Biochemist: This site on a DUF551 domain-containing protein from Betaproteobacteria mixes exposed aromatic rings with loops rich in acidic residues. An antibody has to cover the greasy parts without burying charges that have no partner. We start from an Fv, with each chain numbered sequentially.

Target: MHLNPLQRLLRWISVEESLPDSDLTVMTFSPVGSDDPVWLGYWDGEFWYSAEGFRIFVTHWMEFPEPPTEASHGA

Starting Fv: VH: EVQLQQPGPVLVKPGPSVKISCKASGFTFTDYWMHWVKQSHGKSLEWIGLVIPASGKTYYNQQFKGKATLTVDTSSSTAYMDLNSLTSEDSAVYYCTRPYFLRRGMDVWGTGTTVTVSS VL: QIVLTQSPALMAASPGEKVTITCSVSSSVFFFLLHWYQQKSETSPKPWIYGTSNLASGVPVRFSGSGSGTSYSLTISSMEAEDAATYYCQQFFNHTSTFGGGTKLEIK

Computed backbone of the complex, before any changes:
């Protein structure tokens, strides 16, 4: 699959590769046990939870993308 | 079947502390954050804070920092809230409550404990 | 720091009347994190509407919810005596929760 440059800046990070800071809400991929496998979640240093506060099984996570900006230098 | 059981009403004097229990049954206690909510008679619901049972980590509403202490005993599936330095402003019904795993808000509420601080 | 302001604080409605209760949020929230609860005297709050517009189990279809951004509402298409209660909106995100001040709805 060929991604444009912006898609390459946003990628799913495997929990086996790294984990987010424990005070950070991130996007989570939870392939089992949920109607919405892509959602908001939280790593507490020991377990993964949904942003709503229940235990989830997470395989990948991603930081939120930066907010959109006006492209005045679009060339 | 999913239940959060709290003690009945308590009458206490100003100054000391009170500890309120919330016994969970019918679900895996360590899979859900436990929240606490205050409701003064005839008034709105106020969020006090939450405890994460698996780690004991807590988050508090700033208005309740120093007033409330949230703990758990995972061996008995029980959450506790300690209220210190009691005044008449602490008279309220206190609820424990748990979120729903399908992202449907707080679906299970405790039976509520009425605390009366008499002068 | 999010504040939820409900309006009105108190109202009454006759059987059959349409009722609308509002919840204004101090800054925009995700609509799927905004919930409503019904509470009757001497009982714990009950889940009523979740994610802005979805009825909780057992809630009559005369209830509906709508809204986005900073403005949300709960509507009863035709008031019934059993609907007399206090209704609360709630938001929970990033380890903090906020409740609205409540709307006490009475039957005339």
């Amino acid at each position: 699959m060929h991604l444009n440059p912006l898609q390459r800046l946003l990628r799913w990070i495997s929990v086996e590769e790294s984990l987010p800071d424990s005070d950070l809400t991130v996007m989570t991929f939870s392939p089992v046990g949920s109607d919405d496998p892509v959602w908001l979640g939280y790593w507490d240093g020991e377990f993964w939870y949904s942003a709503e506060g229940f235990r989830i099984f997470v395989t990948h996570w991603m930081e939120f993308p930066e907010p959109p900006t006006e492209a005045s230098h679009g060339a | 079947e999913v239940q959060l059981q709290q003690p009945g009403p308590v009458l206490v004097k100003p100054g000391p502390s009170v500890k309120i229990s919330c016994k969970a049954s019918g679900f895996t206690f360590t899979d859900y954050w436990m929240h606490w909510v205050k409701q003064s008679h005839g008034k709105s619901l106020e969020w006090i804070g939450l405890v994460i049972p698996a780690s004991g980590k807590t988050y508090y509403n700033q208005q309740f920092k120093g007033k409330a202490t949230l703990t758990v005993d995972t061996s008995s599936s029980t959450a506790y809230m300690d209220l210190n330095s009691l005044t008449s402003e602490d008279s309220a019904v206190y609820y424990c409550t748990r979120p729903y795993f399908l992202r449907r808000g707080m679906d299970v509420w405790g039976t509520g404990t009425t605390v009366t601080v008499s002068s | 720091q999010i504040v939820l302001t409900q309006s009105p604080a108190l109202m009454a409605a006759s059987p059959g009347e349409k009722v609308t209760i509002t919840c204004s949020v101090s800054s925009s929230v995700f609509f799927f994190l905004l919930h409503w609860y019904q509470q009757k005297s001497e009982t714990s709050p009950k889940p009523w509407i979740y994610g802005t517009s979805n009825l909780a189990s057992g809630v009559p279809v005369r209830f509906s919810g709508s809204g986005s951004g900073t403005s949300y509402s709960l509507t009863i298409s035709s008031m019934e005596a059993e609907d007399a209660a206090t209704y609360y909106c709630q938001q929970f995100f990033n380890h903090t929760s906020t409740f609205g001040g409540g709307t006490k709805l009475e039957i005339k």

Structural biologist: Every structure and binding outcome here comes from computation, and none from an assay.

Biochemist: Is the heavy W33H/F101G variant a stronger or weaker binder than the starting parent sequence?

Structural biologist: Weaker, by prediction. Heavy Trp33 in CDR-H1 rests against target Tyr42, Tyr49 and Gly53, and heavy Phe101 in CDR-H3 meets target Phe54. The variant cannot be placed reliably on the target. Lost aromatic surface is a plausible cause, but the mutations cannot be judged separately.

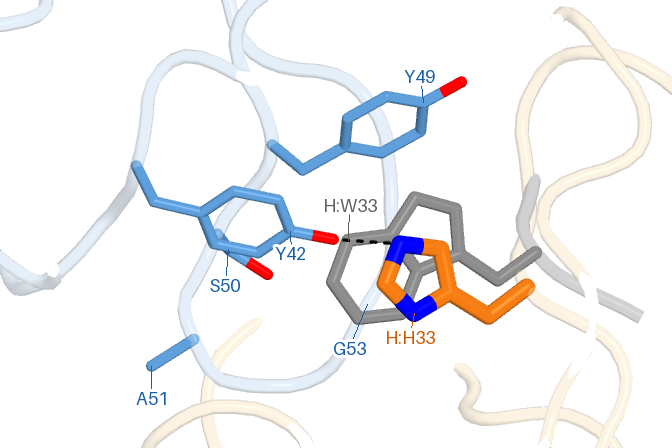
Heavy W33H near target Tyr42, Tyr49 and Gly53, with the old side chain gray, the new one orange and target residues blue. Each close-up shows one of several predicted models, with close polar atoms joined by dashes; a bond that most other predictions lack is treated as absent in the text.

Biochemist: Does heavy Y100R hurt binding?

Structural biologist: Yes, the prediction is that it does. Heavy Tyr100 only grazes target Phe54, yet with arginine there is no dependable binding mode. So faint a contact does not explain the loss.

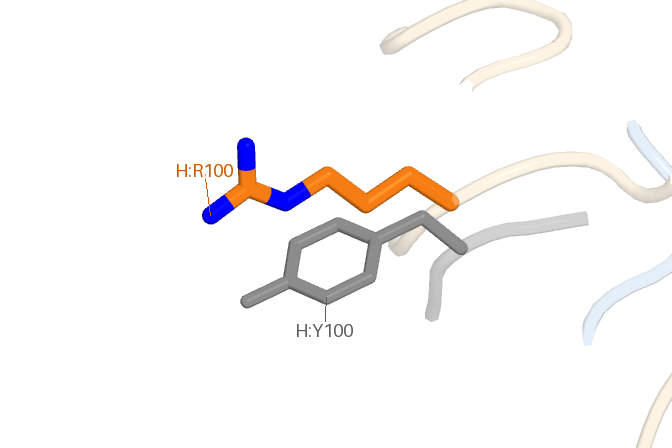
Heavy Y100R, with no target residue near enough to draw.

Biochemist: Should I prioritize heavy T30Y/D31F?

Structural biologist: No, predicted binding falls. In CDR-H1, Thr30 just brushes target Arg55, while Asp31 holds it through a salt bridge and a backbone hydrogen bond. With the new rings, the placement becomes uncertain. Phenylalanine cannot pair with that charge, which may matter, although the tyrosine could also contribute.

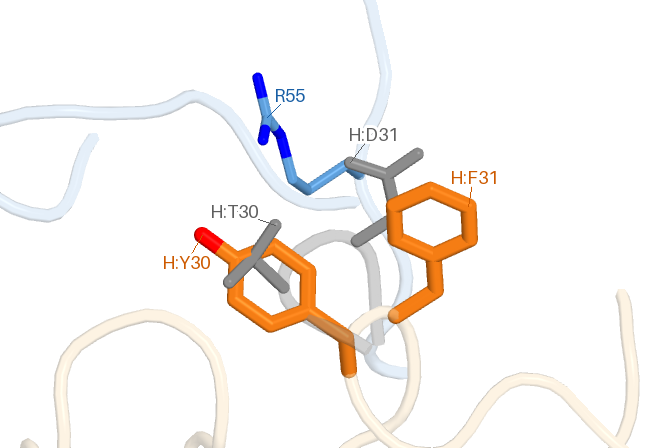
Heavy T30Y and D31F with target Arg55.

Biochemist: Is the effect of heavy P99F on affinity positive, negative or null?

Structural biologist: Negative, as modelled. Heavy Pro99, at the base of CDR-H3, sits against target Glu52 and Gly53. No convincing complex emerges with phenylalanine, perhaps because it needs more room and does not constrain the backbone as proline does.

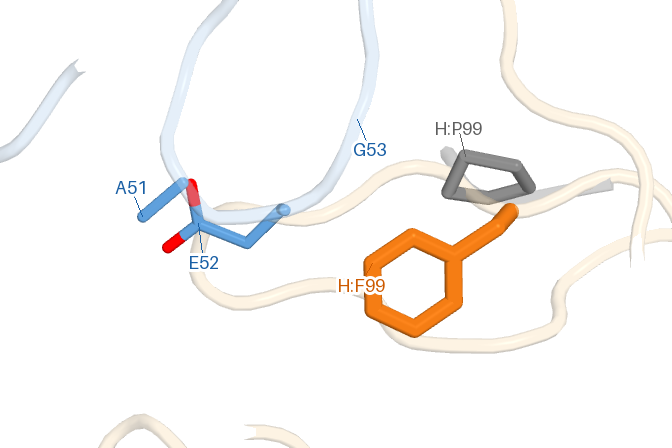
Heavy P99F overlaid on the parent's pose, beside target Ala51, Glu52 and Gly53.

Biochemist: Does heavy A54W make a stronger or weaker binder?

Structural biologist: A weaker one is predicted. Heavy Ala54 in CDR-H2 already touches target Phe47 with just a methyl group. The tryptophan variant has no well-defined position on the target, so I suspect an indole is too bulky here.

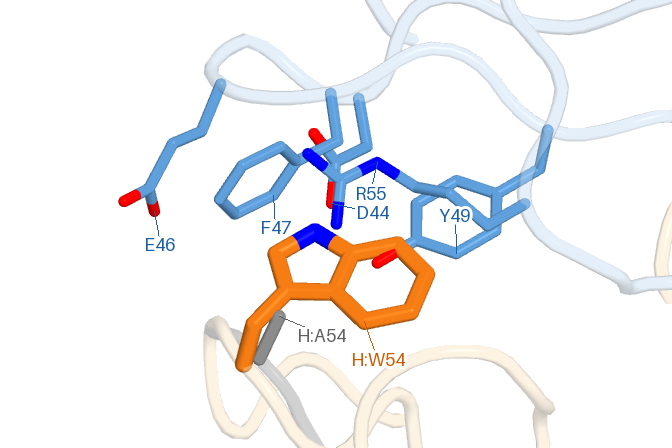
Heavy A54W overlaid on the parent's pose, near target Asp44, Phe47, Tyr49 and Arg55.

Biochemist: Does binding suffer with heavy R103M?

Structural biologist: Yes, it is expected to. Heavy Arg103 in CDR-H3 forms salt bridges with target Asp36 and Glu52, hydrogen-bonds to Ser34, and lies against Trp39 and Phe54. Methionine leaves the docking unresolved. It offers a long side chain but no hydrogen-bond donor, which this acidic patch probably needs.

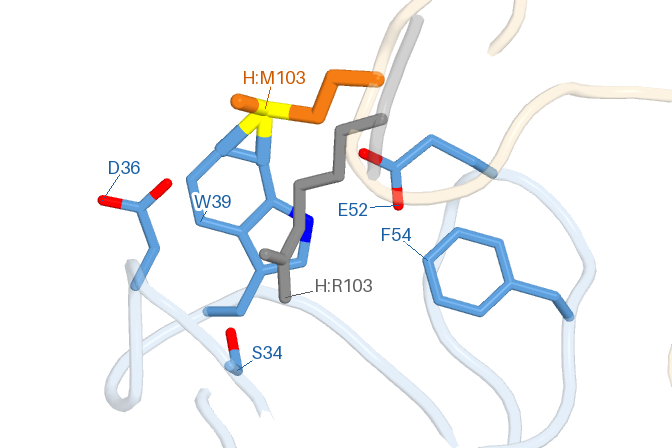
Heavy R103M among target Ser34, Asp36, Trp39, Glu52 and Phe54.

Biochemist: Is heavy P99L worth prioritizing?

Structural biologist: No, computed binding drops. Proline's fit against target Glu52 and Gly53 again gives way to an uncertain complex. Leucine and phenylalanine are both larger and leave the backbone freer, so either size or loop shape could be responsible.

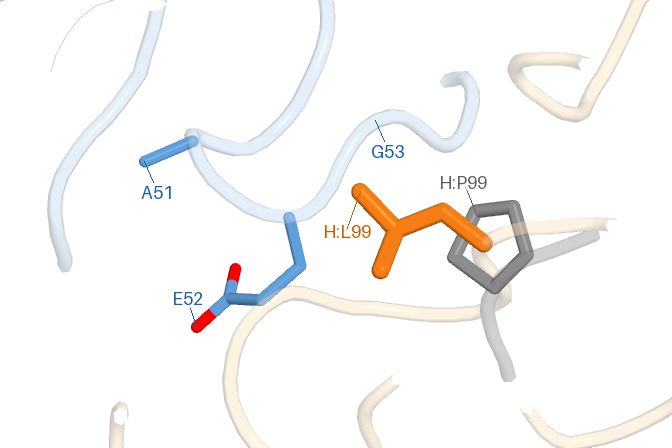
Heavy P99L overlaid on the parent's pose, beside target Ala51, Glu52 and Gly53.

Biochemist: What is the effect on affinity of heavy W33F/R103H with light N94K?

Structural biologist: Strongly positive in the prediction, and this becomes the parent sequence. Light Asn94 in CDR-L3 hardly reaches target Thr25. Lysine hydrogen-bonds to Thr25 and the backbone of Asp23, lies along Tyr42 and Ala51, and makes a backbone hydrogen bond with Ala51. Light Phe93 also gains contact with that alanine.

Heavy Phe33 gives up target Tyr42 but keeps Tyr49 and Gly53. Heavy His103 loses arginine's salt bridges and its bond to target Ser34, but hydrogen-bonds to Trp39 and stays against Glu52 and Phe54. This variant alone cannot apportion the credit.

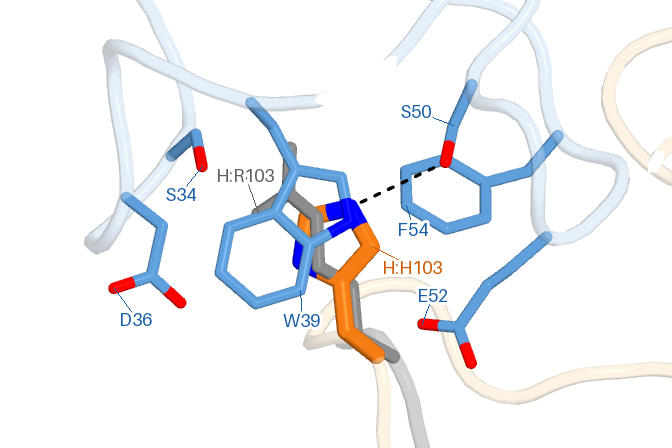
Heavy R103H among target Ser34, Asp36, Trp39, Glu52 and Phe54.

Biochemist: Is heavy F33S with light K94Y stronger or weaker than that parent?

Structural biologist: Much weaker, by prediction, with no trustworthy arrangement of the complex. Serine removes the ring that covers target Tyr49 and Gly53, and tyrosine replaces the flexible amine-tipped chain that reaches Asp23 and Thr25. Either could be costly.

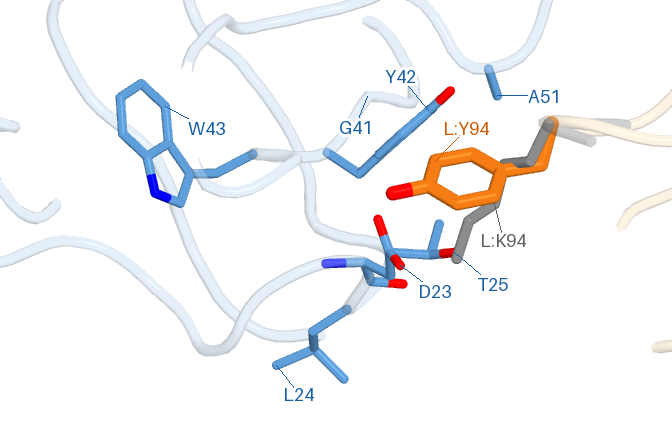
Light K94Y overlaid on the parent's pose, near target Asp23, Thr25, Tyr42 and Ala51.

Biochemist: Does the reversion light K94N hurt?

Structural biologist: Yes, modelled binding declines. Asparagine again only skims target Thr25, and the hydrogen bonds and the contacts with Tyr42 and Ala51 disappear. This isolates a contribution from lysine, probably because it is long enough to cross the tyrosine and reach polar partners beyond.

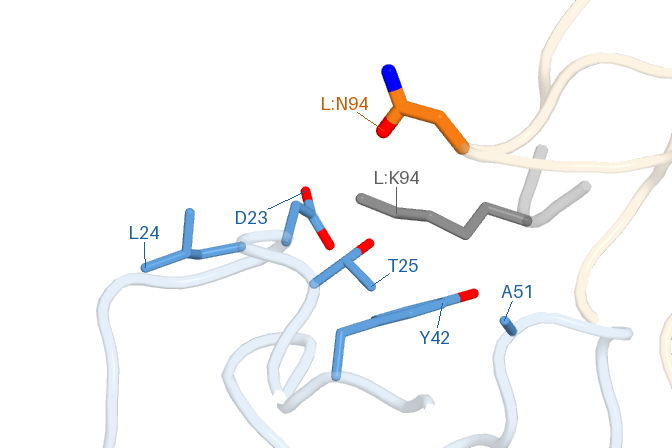
Light K94N near target Asp23, Thr25, Tyr42 and Ala51.

Biochemist: Should heavy L102N be a priority?

Structural biologist: Yes, predicted binding rises, and it joins the parent sequence. Heavy Leu102 in CDR-H3 makes only glancing contact with target Asp35 and Phe54. Asparagine settles against Asp35 and hydrogen-bonds to its side chain, its backbone and Ser34. An amide seems to suit this polar loop better than a hydrocarbon does.

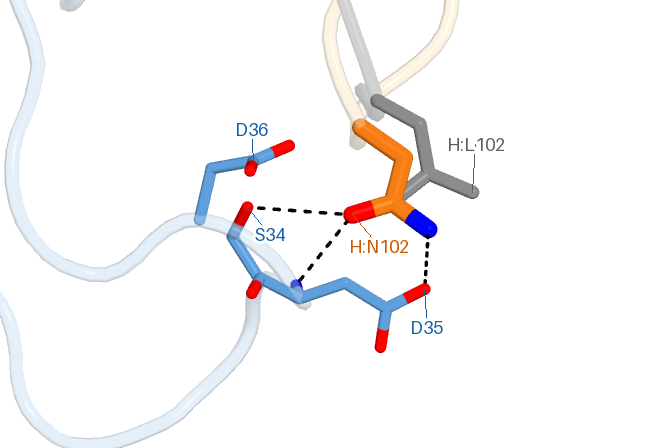
Heavy L102N beside target Ser34, Asp35 and Asp36.

Biochemist: Is heavy F33I positive, negative or null for affinity?

Structural biologist: Strongly negative, as computed. Heavy Phe33 lies against target Tyr49 and Gly53, whereas the isoleucine variant finds no reliable seat. Hydrophobicity alone appears insufficient. Tryptophan and phenylalanine both fit, suggesting a need for a broad, flat, mostly nonpolar ring.

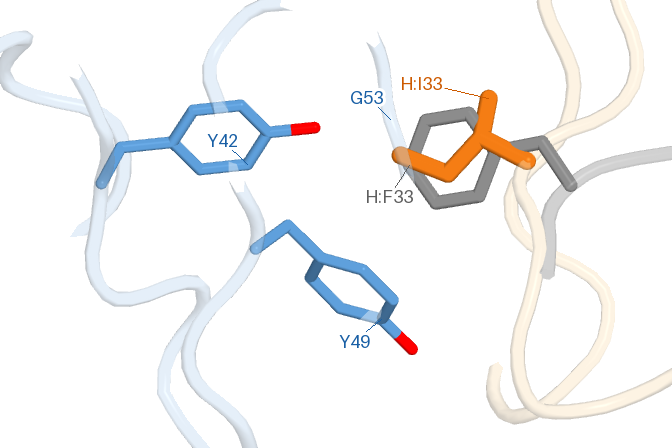
Heavy F33I near target Tyr42, Tyr49 and Gly53.

Biochemist: Does heavy Y100R/N102P bind more strongly or more weakly?

Structural biologist: Far more weakly, the prediction says. Heavy Arg100 finds no lasting target contact. Heavy Pro102 cannot donate hydrogen bonds, so it loses those to target Ser34 and Asp35 and merely brushes Asp36 and Glu52. Heavy His103 also leaves target Phe54, and light Phe30 leaves target Leu40. Y100R is unfavorable alone in the starting design, so proline may not bear the whole cost.

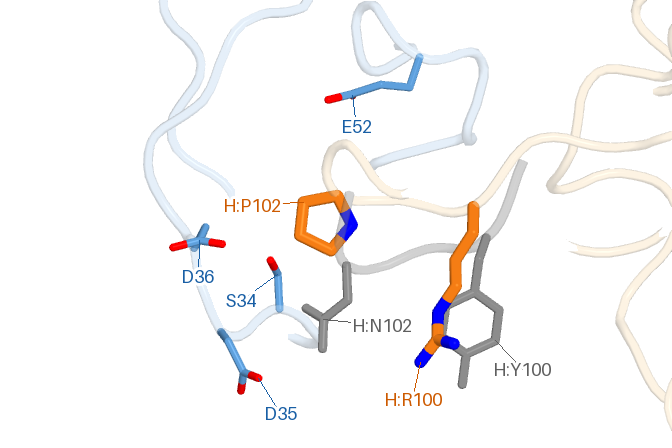
Heavy Y100R and N102P, with target Ser34, Asp35, Asp36 and Glu52.

Biochemist: Does heavy Y100G/F101W harm binding?

Structural biologist: No, it is predicted to help, and both mutations enter the parent sequence. Heavy Phe101 contacts target Phe54, but tryptophan spreads across Gly33, Ser34, Phe54 and Ile56. Heavy Gly100 grazes Phe54 much as tyrosine does. Heavy Asp31 regains its salt bridge with target Arg55.

Some contacts go: heavy Asn102 loses its bond to the target Asp35 side chain, heavy His103 leaves Phe54, and light Phe30 leaves Leu40. The wider reach of the indole is an appealing explanation, but glycine may help the loop adjust, and neither mutation is tested alone.

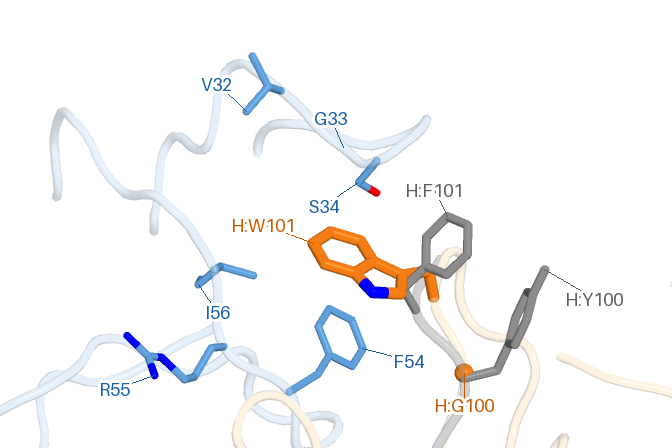
Heavy Y100G and F101W, with target Gly33, Ser34, Phe54 and Ile56.

Biochemist: Should I prioritize heavy N102L with light L33I?

Structural biologist: No, expected binding falls sharply. Heavy Leu102 gives up the hydrogen bonds to target Ser34 and the Asp35 backbone, keeping only faint contacts nearby. In CDR-L1, light Leu33 rests on target Trp39, whereas isoleucine just skims Glu52. Heavy Trp101 loses target Gly33 and Ile56, and the heavy Asp31 salt bridge breaks, although heavy His103 gains a backbone hydrogen bond with Glu52. This fits the earlier preference for asparagine, but leaves isoleucine's share unknown.

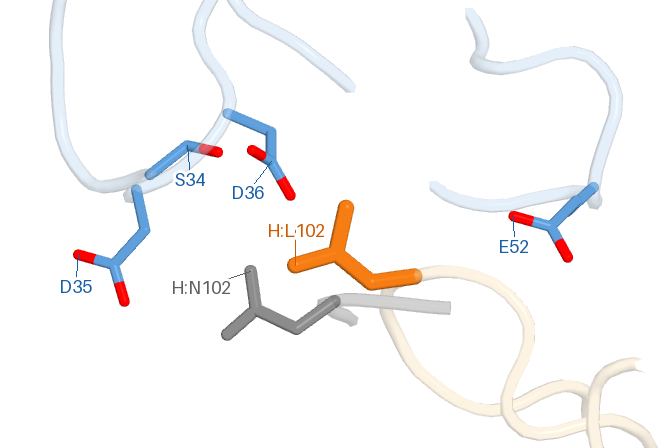
Heavy N102L near target Ser34, Asp35, Asp36 and Glu52.

Biochemist: Which design is best overall?

Structural biologist: The one carrying heavy W33F/Y100G/F101W/L102N/R103H and light N94K. It is predicted to bind far better than the starting design, and its interface is modelled with confidence.

Final Fv: VH: EVQLQQPGPVLVKPGPSVKISCKASGFTFTDYFMHWVKQSHGKSLEWIGLVIPASGKTYYNQQFKGKATLTVDTSSSTAYMDLNSLTSEDSAVYYCTRPGWNHRGMDVWGTGTTVTVSS VL: QIVLTQSPALMAASPGEKVTITCSVSSSVFFFLLHWYQQKSETSPKPWIYGTSNLASGVPVRFSGSGSGTSYSLTISSMEAEDAATYYCQQFFKHTSTFGGGTKLEIK

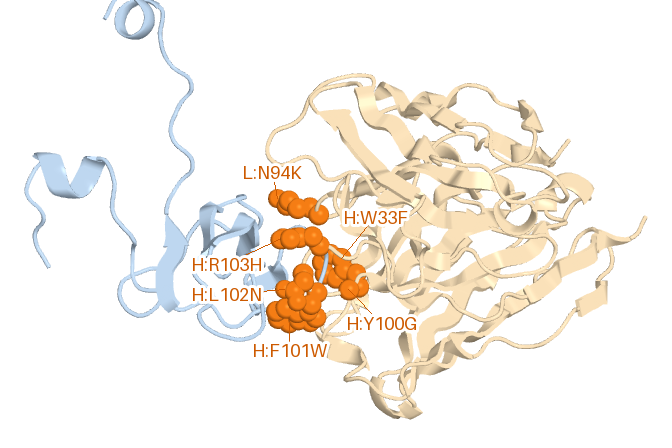
The whole final complex, with the target pale blue, the binder pale orange and side chains that differ from the start as orange spheres.

Biochemist: So what does this target want from a binder?

Structural biologist: The predictions favor flat rings on its nonpolar surfaces: phenylalanine at heavy 33 against target Tyr49 and Gly53, and tryptophan at heavy 101, accompanied by heavy Gly100, across target Phe54 and Ile56. Light Phe31, Leu33 and Phe93 cover the patch around target Trp39 and Leu40.

On the polar surfaces, they favor hydrogen-bond donors. Light Lys94 reaches target Asp23 and Thr25, and heavy Asn102 engages Ser34 and Asp35. Heavy His103 bonds to target Asp36 and Glu52 in the final complex, so arginine is not required there. Heavy Asp31 and Lys57 supply opposite charges for target Arg55 and Asp44.

They also favor keeping heavy Pro99 and Ala54 compact. In the heavy chain, they argue against isoleucine at 33, arginine at 100, and nonpolar side chains at 102 or 103, where the target presents its acidic groups.